# Reading a Nanobody Interface on DNA Polymerase III Subunit Chi

Target, DNA polymerase III subunit chi from Alphaproteobacteria: MTDISFYHLIKRSLEHVLPKLLEKTLEAGGRAVIFASSEERVKEIDDLLWTYNPNSWLPHGTSKDGFTAEQPVWITCENDNANDASYLFLIDGIRLEQINGYKRIFDLFDGHDENAVIDARTRWTFYKEKGVQPTYWQEDENGKWAKAQ

Starting binder, a 124-residue nanobody: QVQLQESGGGLVQAGGSLRLSCAASGRTSGIFVMGWFRQAPGKEREFVAAIYWSSGSTYDADSVKGRFAISRDNAKNTVYLQMNSLKPEDTAVYYCAADIWPSGRGRYTSGRYWGQGTQVTVSS

Modelled complex:
């Protein structure tokens, strides 16, 4: 059963939320793939995962690093699951055409961008029409993720 | 289980160079990434550079890009940081770090290994 979660980013940005979700994925023994909109975005996420934490980095790779099948986190703009990941992270408004084969799908979008919110609702409707029951998450007053439906 | 030993720190004049070394010993199979962080007095620790152990692919922080170069010698389980064009703001304790996670399979344990640090002091 594929679980699709939409993360409405308001209080915390993508740059804060994405690395934390990836840490949890790796701690759970999962592997992750990130679909980004362009080579420039791949580079921006690559830079982020090296530097986001003053006491750590996240192990990851992109096309420049090789060893694709062995990467714990793969970042791609080719929308390919090259590291055989069960956890998929969609950024930049990317719509997934084929949802089968993933355990969990995270759709992260900028809640301050009106067009991004409208586009996320369109993706939500698309997945519901395919028979999936997505979950919609927003931060509550304490910074915890809560269902908003 | 893995021990990291830094060397090569010291006092140098601005514009000078130093080469840091970090040798890994113990159970070193499965080293995935090695690299360097630094911490200046009163400041938060910050990333400096990292190298993928198998491929040799590298990444340098913007603050040192073009001046520092990380490299490795897999046979000696050693990573190097060549520091050129040193500035007083490069003054810090430099820490070697290593992650162990063979092939990215199985659970990632956050058991990052750290060296004791080596002092680099750049005088004006």
């Amino acid at each position: 059963m594929t679980d699709i979660s939409f993360y409405h980013l308001i209080k915390r940005s993508l740059e804060h939320v994405l690395p934390k979700l990836l840490e949890k994925t790796l701690e759970a023994g999962g592997r992750a793939v990130i679909f980004a909109s362009s080579e420039e975005r791949v580079k921006e996420i690559d830079d982020l995962l090296w530097t986001y934490n003053p006491n750590s980095w996240l192990p990851h790779g992109t096309s420049k690093d090789g060893f694709t099948a062995e990467q714990p986190v793969w970042i791609t703009c080719e929308n390919d699951n090259a590291n055989d990941a069960s956890y998929l992270f969609l950024i930049d408004g990317i719509r997934l055409e084929q949802i089968n084969g993933y355990k969990r799908i995270f759709d992260l979008f900028d809640g301050h961008d009106e067009n991004a919110v409208i586009d996320a609702r369109t993706r939500w409707t698309f997945y519901k029409e395919k028979g999936v029951q997505p979950t919609y998450w927003q931060e509550d007053e304490n910074g915890k993720w809560a269902k908003a439906q | 289980q893995v021990q990291l030993q830094e060397s090569g720190g010291g006092l140098v004049q601005a514009g000078g160079s130093l080469r840091l070394s970090c040798a890994a010993s113990g159970r070193t199979s499965g080293i995935f990434v090695m690299g360097w962080f630094r911490q200046a007095p009163g400041k938060e620790r910050e990333f400096v550079a990292a190298i993928y152990w198998s491929s040799g692919s590298t990444y340098d922080a913007d603050s040192v890009k073009g001046r520092f170069a990380i490299s490795r010698d897999n046979a000696k389980n050693t990573v190097y940081l060549q520091m050129n064009s040193l500035k007083p703001e490069d003054t810090a304790v430099y820490y070697c770090a290593a992650d162990i996670w063979p092939s990215g399979r199985g659970r990632y344990t956050s058991g990052r290994y750290w060296g004791q640090g080596t002092q680099v002091t750049v005088s004006s």

## The site

All structures and binding outcomes here are computed predictions; nothing has been measured. Residues are numbered straight along each chain, not by an antibody scheme.

The target's site joins a helical stretch (D46 to Y52) to a loop (N53 to H60), with L26, E27, D65, F67, E70 and P72 around the edges. In the starting model, the binder's V33, F37, F47, A97, D99 and R112 gather around the target's W57. Binder CDR2 lies over W50, D47, D65 and F67, while the long CDR3 reaches L26, E27 and P59.

Each round makes two substitutions in the working design, which changes only when a round improves on it.

## CDR2 and the long CDR3

Is Y52M + D99Y an upgrade over the working design for predicted binding? No, it's a sideways move, and the working design stays. In CDR2, Y52 packs on the target's W50, H60 and D65 and hydrogen-bonds to the backbone of H60; M52 keeps only W50. In CDR3, D99 gives up its hydrogen bond and packing with W57, and Y99 packs on P59 instead. The kept W50 contact and the new P59 one may offset the losses.

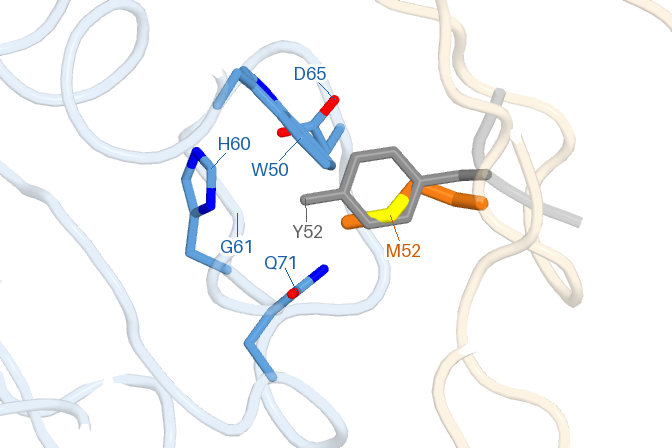
Close-up of Y52M, with the old side chain in gray, the new one in orange and the target's W50, H60, G61, D65 and Q71 in blue. Throughout, dashed lines are the polar contacts of just the one model drawn; some don't hold up in repeat predictions, and the text doesn't count them.

If S103R + R107G were made in CDR3, would predicted binding suffer? No, it should hold steady, and nothing is carried forward. S103 only grazes the target's E70, and R103 does no more. R107 hydrogen-bonds to the backbone of E27 and packs on G29; G107 has no side chain to do either. Binder F32 gains contact with Q71, which may help balance the loss.

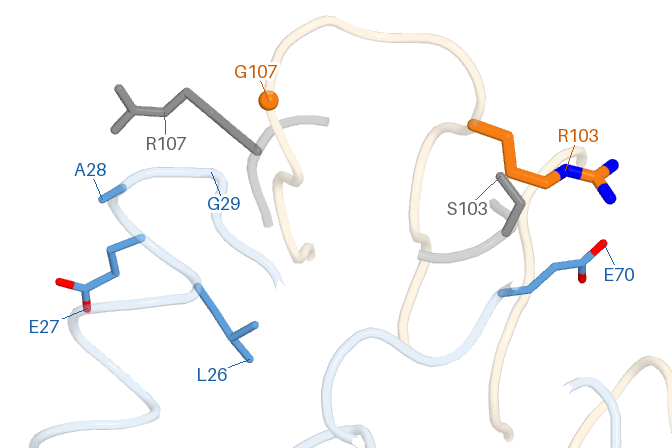
Close-up of R107G and S103R near the target's L26, E27, A28, G29 and E70.

## The CDR1 core and the polar edge of CDR2

Rate M34Q + S57D for predicted binding: helps, hurts or neutral? Hurts, by a wide margin, so the working design stays. M34, in CDR1, lightly touches the target's W57. S57, in CDR2, packs on D65 and hydrogen-bonds to it. The model of the variant finds no reliable bound arrangement, so its new contacts can't be read. An aspartate facing D65 probably brings charge repulsion, but the pair doesn't show which substitution does the damage.

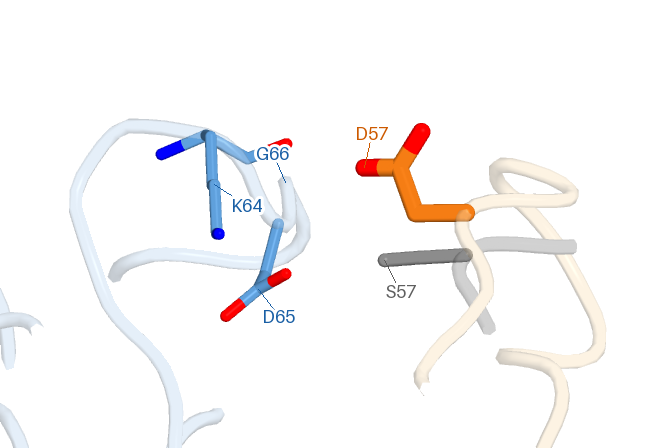
Close-up of S57D near the target's K64, D65 and G66.

Would Y59L + D99Y tighten or loosen the predicted grip on the target? Loosen it, severely; the working design is unchanged. Y59, in CDR2, packs on the target's D47 and W50 and hydrogen-bonds to D47, while D99 does the same with W57. The variant's placement is too uncertain to interpret. D99Y was tolerated beside Y52M, so suspicion falls on Y59L: leucine can pack but can't hydrogen-bond to D47.

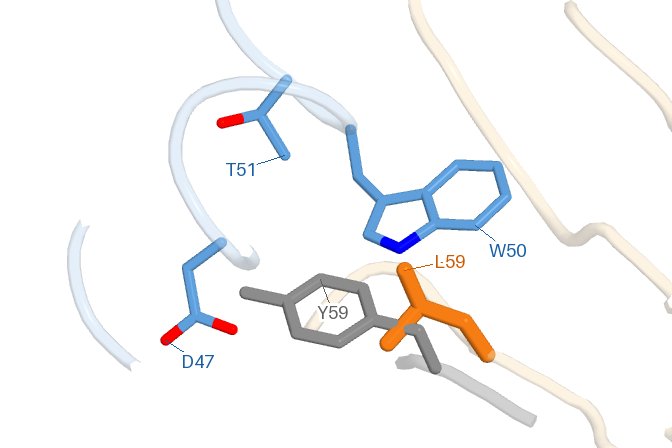
Close-up of Y59L near the target's D47, W50 and T51.

True or false: G35I + S57T strengthens predicted binding to the target. False; it becomes far weaker, and neither substitution is kept. G35, in CDR1, sits just within reach of the target's W57, and S57 bonds to D65. The prediction loses its hold on a bound pose. Isoleucine's bulk beside W57 is a plausible cause, since threonine keeps serine's hydroxyl, but the two changes aren't separated.

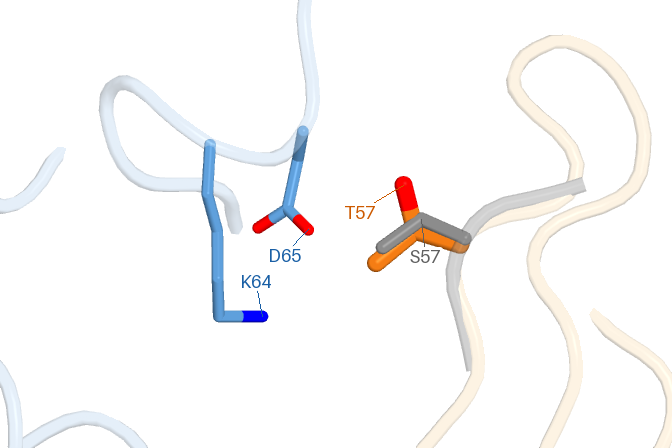
Close-up of S57T near the target's K64 and D65, with the variant laid onto the earlier design's pose.

Is the Y52F + A97G variant worth pursuing for predicted binding? No, it is expected to bind far worse, and the working design stays. Y52 packs on the target's W50, H60 and D65 and bonds to the backbone of H60; A97, in CDR3, packs on W57. No trustworthy pose emerges for the variant. Phenylalanine lacks tyrosine's hydroxyl, but so does the methionine that was tolerated at 52, so the contacts don't explain the size of this drop.

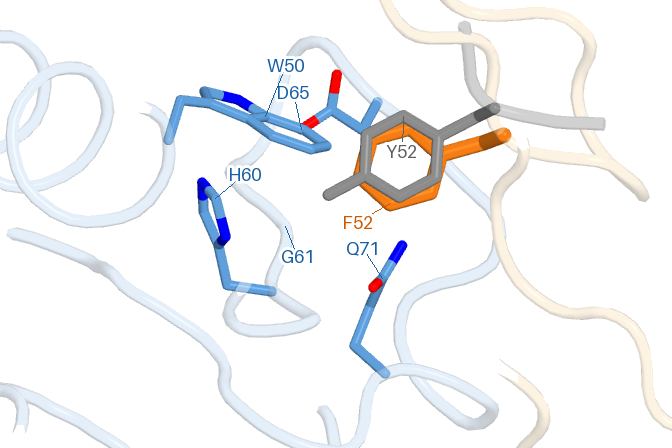
Close-up of Y52F near the target's W50, H60, G61, D65 and Q71.

## The acidic edge and its neighbors

Is Y59R + Y108W an upgrade over the working design for predicted binding? Yes, it's an upgrade, and both substitutions are carried forward. In CDR2, Y59's contacts with D47 give way to salt bridges from R59 to the target's D46 and D65, with W50 still packed. In CDR3, Y108 loses its backbone pairing with L26 and its packing on P59; W108 merely brushes L26. The new positive charge among acidic residues is the likelier source of the gain, though the pair was tested together.

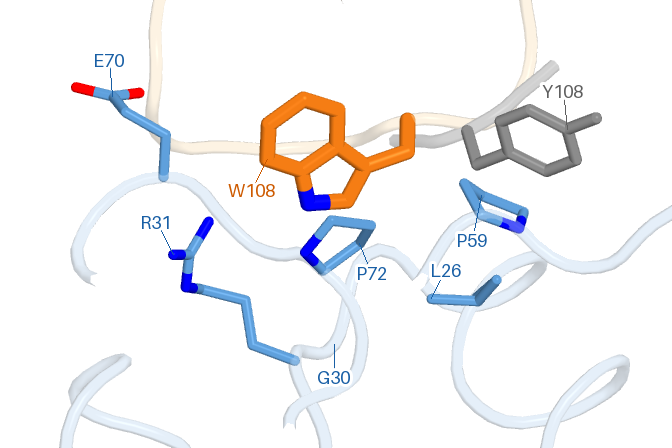
Close-up of Y108W near the target's L26, G30, R31, P59, E70 and P72.

If Y52R + S103R were made, would predicted binding suffer? Yes, it would be worse, so Y52 and S103 stay. R52 forms a salt bridge with the target's D65 and keeps the bond to the backbone of H60, but no longer packs on W50 or H60. R103 finds no lasting partner. Nearby, R59 trades D46 and D65 for D47. The lost packing on W50 may cost more than the added charge returns.

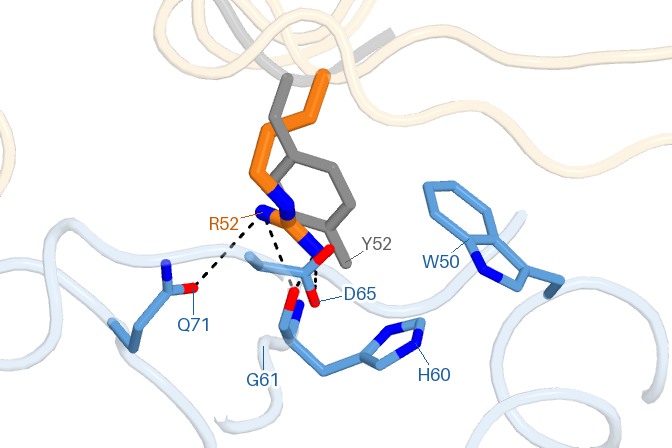
Close-up of Y52R near the target's W50, H60, G61, D65 and Q71.

Rate F32I + R112L for predicted binding: helps, hurts or neutral? Neutral, and the working design stays. F32, in CDR1, packs on the target's P59, F67, Q71 and P72; I32 holds none of them. In CDR3, R112 hydrogen-bonds to S56 and the backbone of W57, whereas L112 simply packs on both residues. Binder R45 gains a hydrogen bond to N55, and W108 regains backbone pairing with L26, which may make up for the losses.

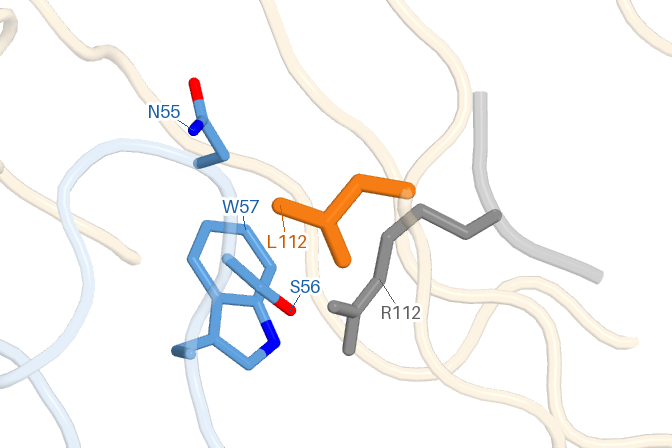
Close-up of R112L near the target's N55, S56 and W57, with the old binder laid onto the new pose.

Would G35K + R59W tighten or loosen the predicted grip on the target? Loosen it drastically; neither substitution is kept. G35 sits close to the target's W57, and R59 holds D46 and D65 while packing on W50. The variant yields no dependable pose. Tryptophan could still pack, but it can't supply the positive charge, a likely part of the loss. Lysine in place of glycine may contribute too.

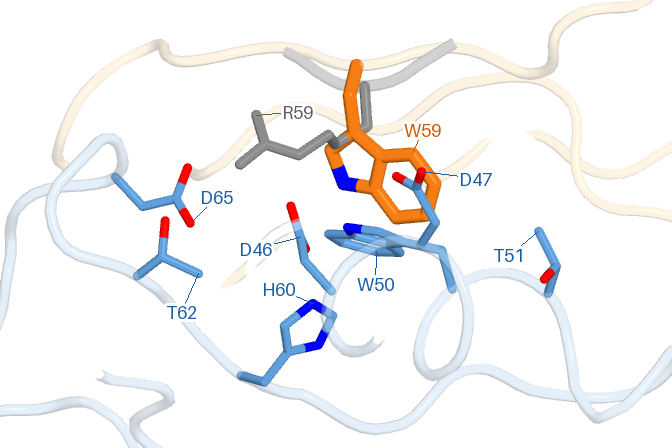
Close-up of R59W near the target's D46, D47, W50, T51, H60, T62 and D65, with the variant laid onto the earlier design's pose.

## The CDR1 tip, CDR2 and the CDR3 arginines

True or false: F32W + S54N strengthens predicted binding to the target. False; binding gets weaker, and the working design stays. W32 packs on the target's E70 and P72, giving up P59, F67 and Q71. In CDR2, N54 has only a faint touch on F67, where S54 packed. Y52 and R59 also lose their bonds to D65, and D99 its bond to W57. Since I32 was tolerated with fewer contacts, these knock-on losses may matter more than those at 32 itself.

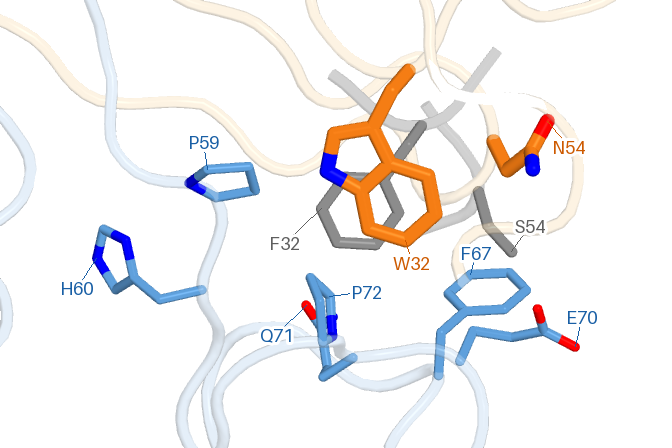
Close-up of F32W and S54N near the target's P59, H60, F67, E70, Q71 and P72.

Is the G35S + R59M variant worth pursuing for predicted binding? No, it is modelled as far worse, and both original residues stay. G35 lies beside the target's W57; R59 pairs with D46 and D65 and packs on W50. Again the bound pose can't be trusted. Methionine is flexible and greasy but uncharged, so losing the salt bridges is a reasonable suspect. Serine's small added side chain at 35 can't be ruled out.

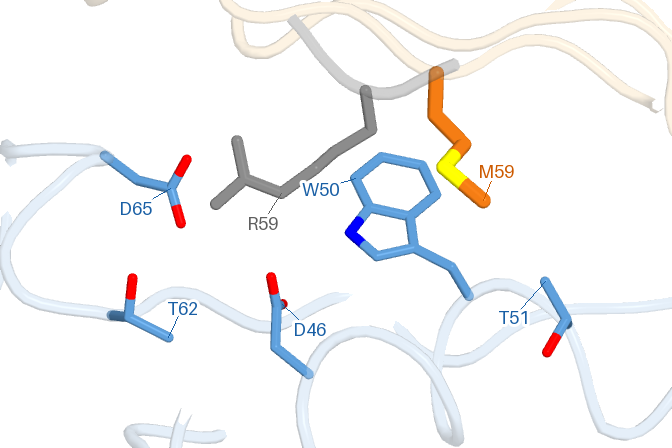
Close-up of R59M near the target's D46, W50, T51, T62 and D65.

Is R105P + R107L an upgrade over the working design for predicted binding? No, it's a steep downgrade, and the working design stays. In CDR3, R105 forms a salt bridge with the target's D84, despite lying near the like-charged R31, and R107 lightly touches E27 and G29. The variant's pose is unreliable. Proline can't replace the charge that pairs with D84, which may be part of the cost, though R107L is untested alone.

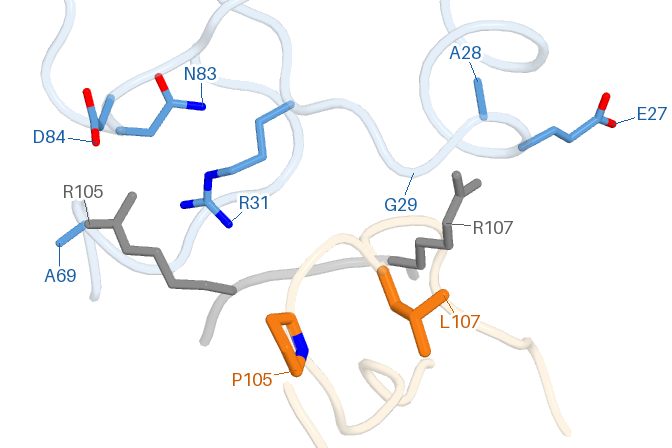
Close-up of R107L and R105P near the target's E27, A28, G29, R31, A69, N83 and D84, with the variant laid onto the earlier design's pose.

## The outer ends of CDR2 and CDR3

If S54R + S110Y were made, would predicted binding suffer? No, it should improve, and both substitutions join the working design. In CDR2, R54 keeps S54's packing on the target's F67 and adds a salt bridge with E70. In CDR3, S110 has no steady partner, while Y110 packs on E23 and S56 and hydrogen-bonds to E23 and N53. Both sites gain contacts suited to a charged or polar surface, so the credit can't be divided.

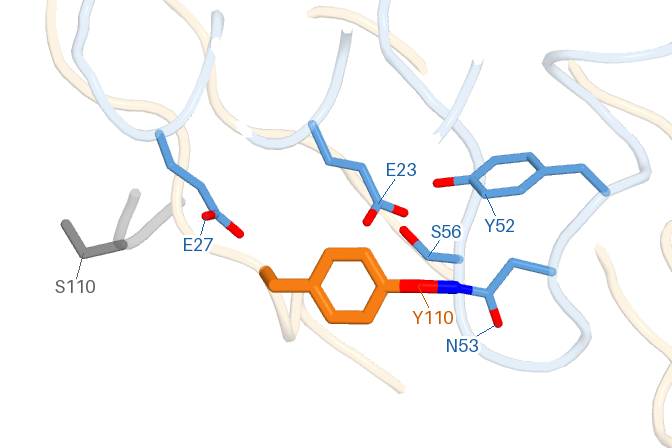
Close-up of S110Y near the target's E23, E27, Y52, N53 and S56, with the old binder laid onto the new pose.

Rate R107G + W108E for predicted binding: helps, hurts or neutral? Hurts, and heavily; the working design stays. W108 now packs on the target's E23, L26, L58 and P59, but E108 scarcely meets G29. G107 loses R107's packing on A28 and its bond to the backbone of E27. R107G was tolerated earlier, so W108E is the stronger suspect: a charged side chain suits this largely nonpolar pocket poorly.

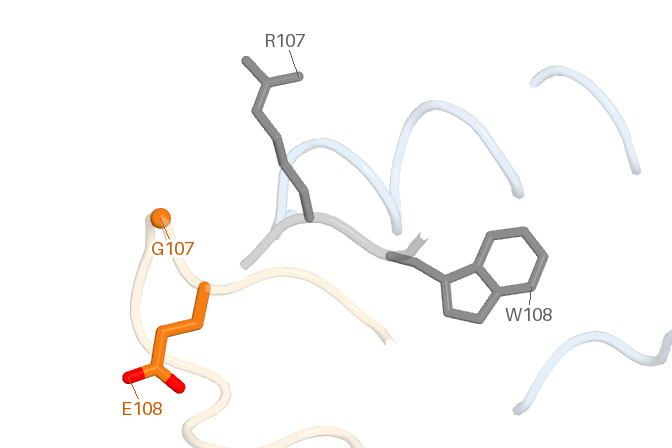
Close-up of W108E and R107G, with the old binder laid onto the new pose and no target residue close enough to be drawn.

Would Y52R + R112M tighten or loosen the predicted grip on the target? Tighten it, and both substitutions are carried forward. This time R52 keeps its packing on the target's W50 while forming a salt bridge with D65 and bonding to the backbone of H60. M112 swaps R112's hydrogen bond to S56 for packing on S56 and W57. Keeping W50 may be why Y52R fares better here than beside S103R, though the rest of the design differs too.

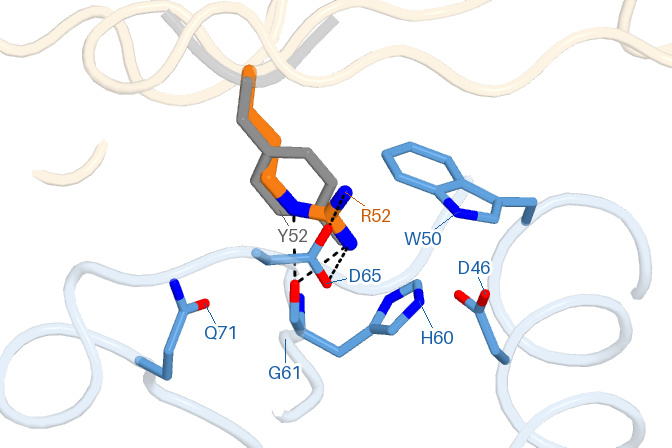
Close-up of Y52R near the target's D46, W50, H60, G61, D65 and Q71.

True or false: R54S + W108Y strengthens predicted binding to the target. False; it gets weaker, so R54 and W108 stay. Both substitutions restore the starting residues. S54 still packs on the target's F67 but loses the salt bridge with E70. Y108 has no steady contact where W108 packed on L26, L58 and P59. Losing a charge pair and a large aromatic contact together plausibly explains the drop, without showing which matters more.

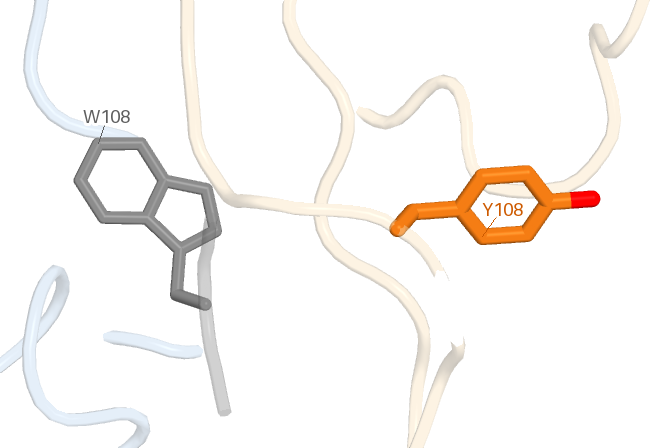
Close-up of W108Y, with the old binder laid onto the new pose and no target residue close enough to be drawn.

## What this target wants from a binder

The best design overall is the working design as it now stands, predicted to be far better than the start. It carries Y52R, S54R, Y59R, Y108W, S110Y and R112M: QVQLQESGGGLVQAGGSLRLSCAASGRTSGIFVMGWFRQAPGKEREFVAAIRWRSGSTRDADSVKGRFAISRDNAKNTVYLQMNSLKPEDTAVYYCAADIWPSGRGRWTYGMYWGQGTQVTVSS

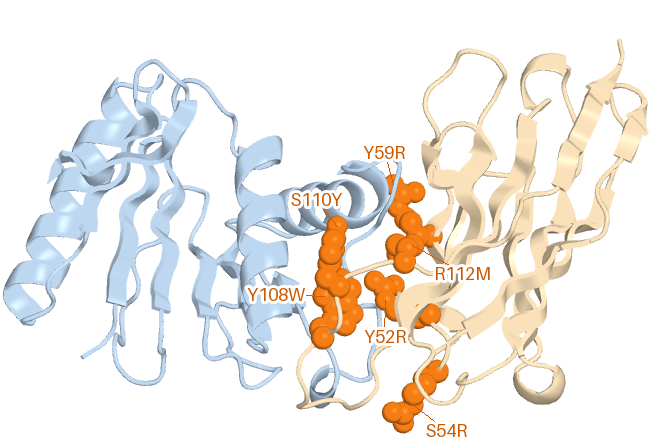
The whole final complex, with the target in pale blue, the binder in pale orange and the side chains that differ from the start as orange spheres.

The predictions favor positive charge where CDR2 meets the target's acidic residues. Arginine at 59 has the steadiest support: leucine, tryptophan and methionine there all came with severe losses, though always beside another substitution. Arginine at 54 can reach E70 while packing on F67. At 52, arginine looks useful when it also keeps W50, but its record is mixed.

In CDR3, position 108 favors a large aromatic side chain against L26, L58 and P59; glutamate and a return to tyrosine both came with losses. Tyrosine at 110 suits the polar surface around E23. Position 112 accepts leucine or methionine against S56 and W57, so its arginine seems dispensable.

Some positions are best left alone. Every replacement of G35 (isoleucine, lysine, serine) and of S57 (aspartate, threonine) came with a collapse in predicted binding, although none was tested alone. At 32, tryptophan is a poor bet, while isoleucine was tolerated. Arginine at 103 offers no visible benefit. Above all, avoid giving up positive charge facing the acids, or placing a charged side chain in the nonpolar pocket at 108.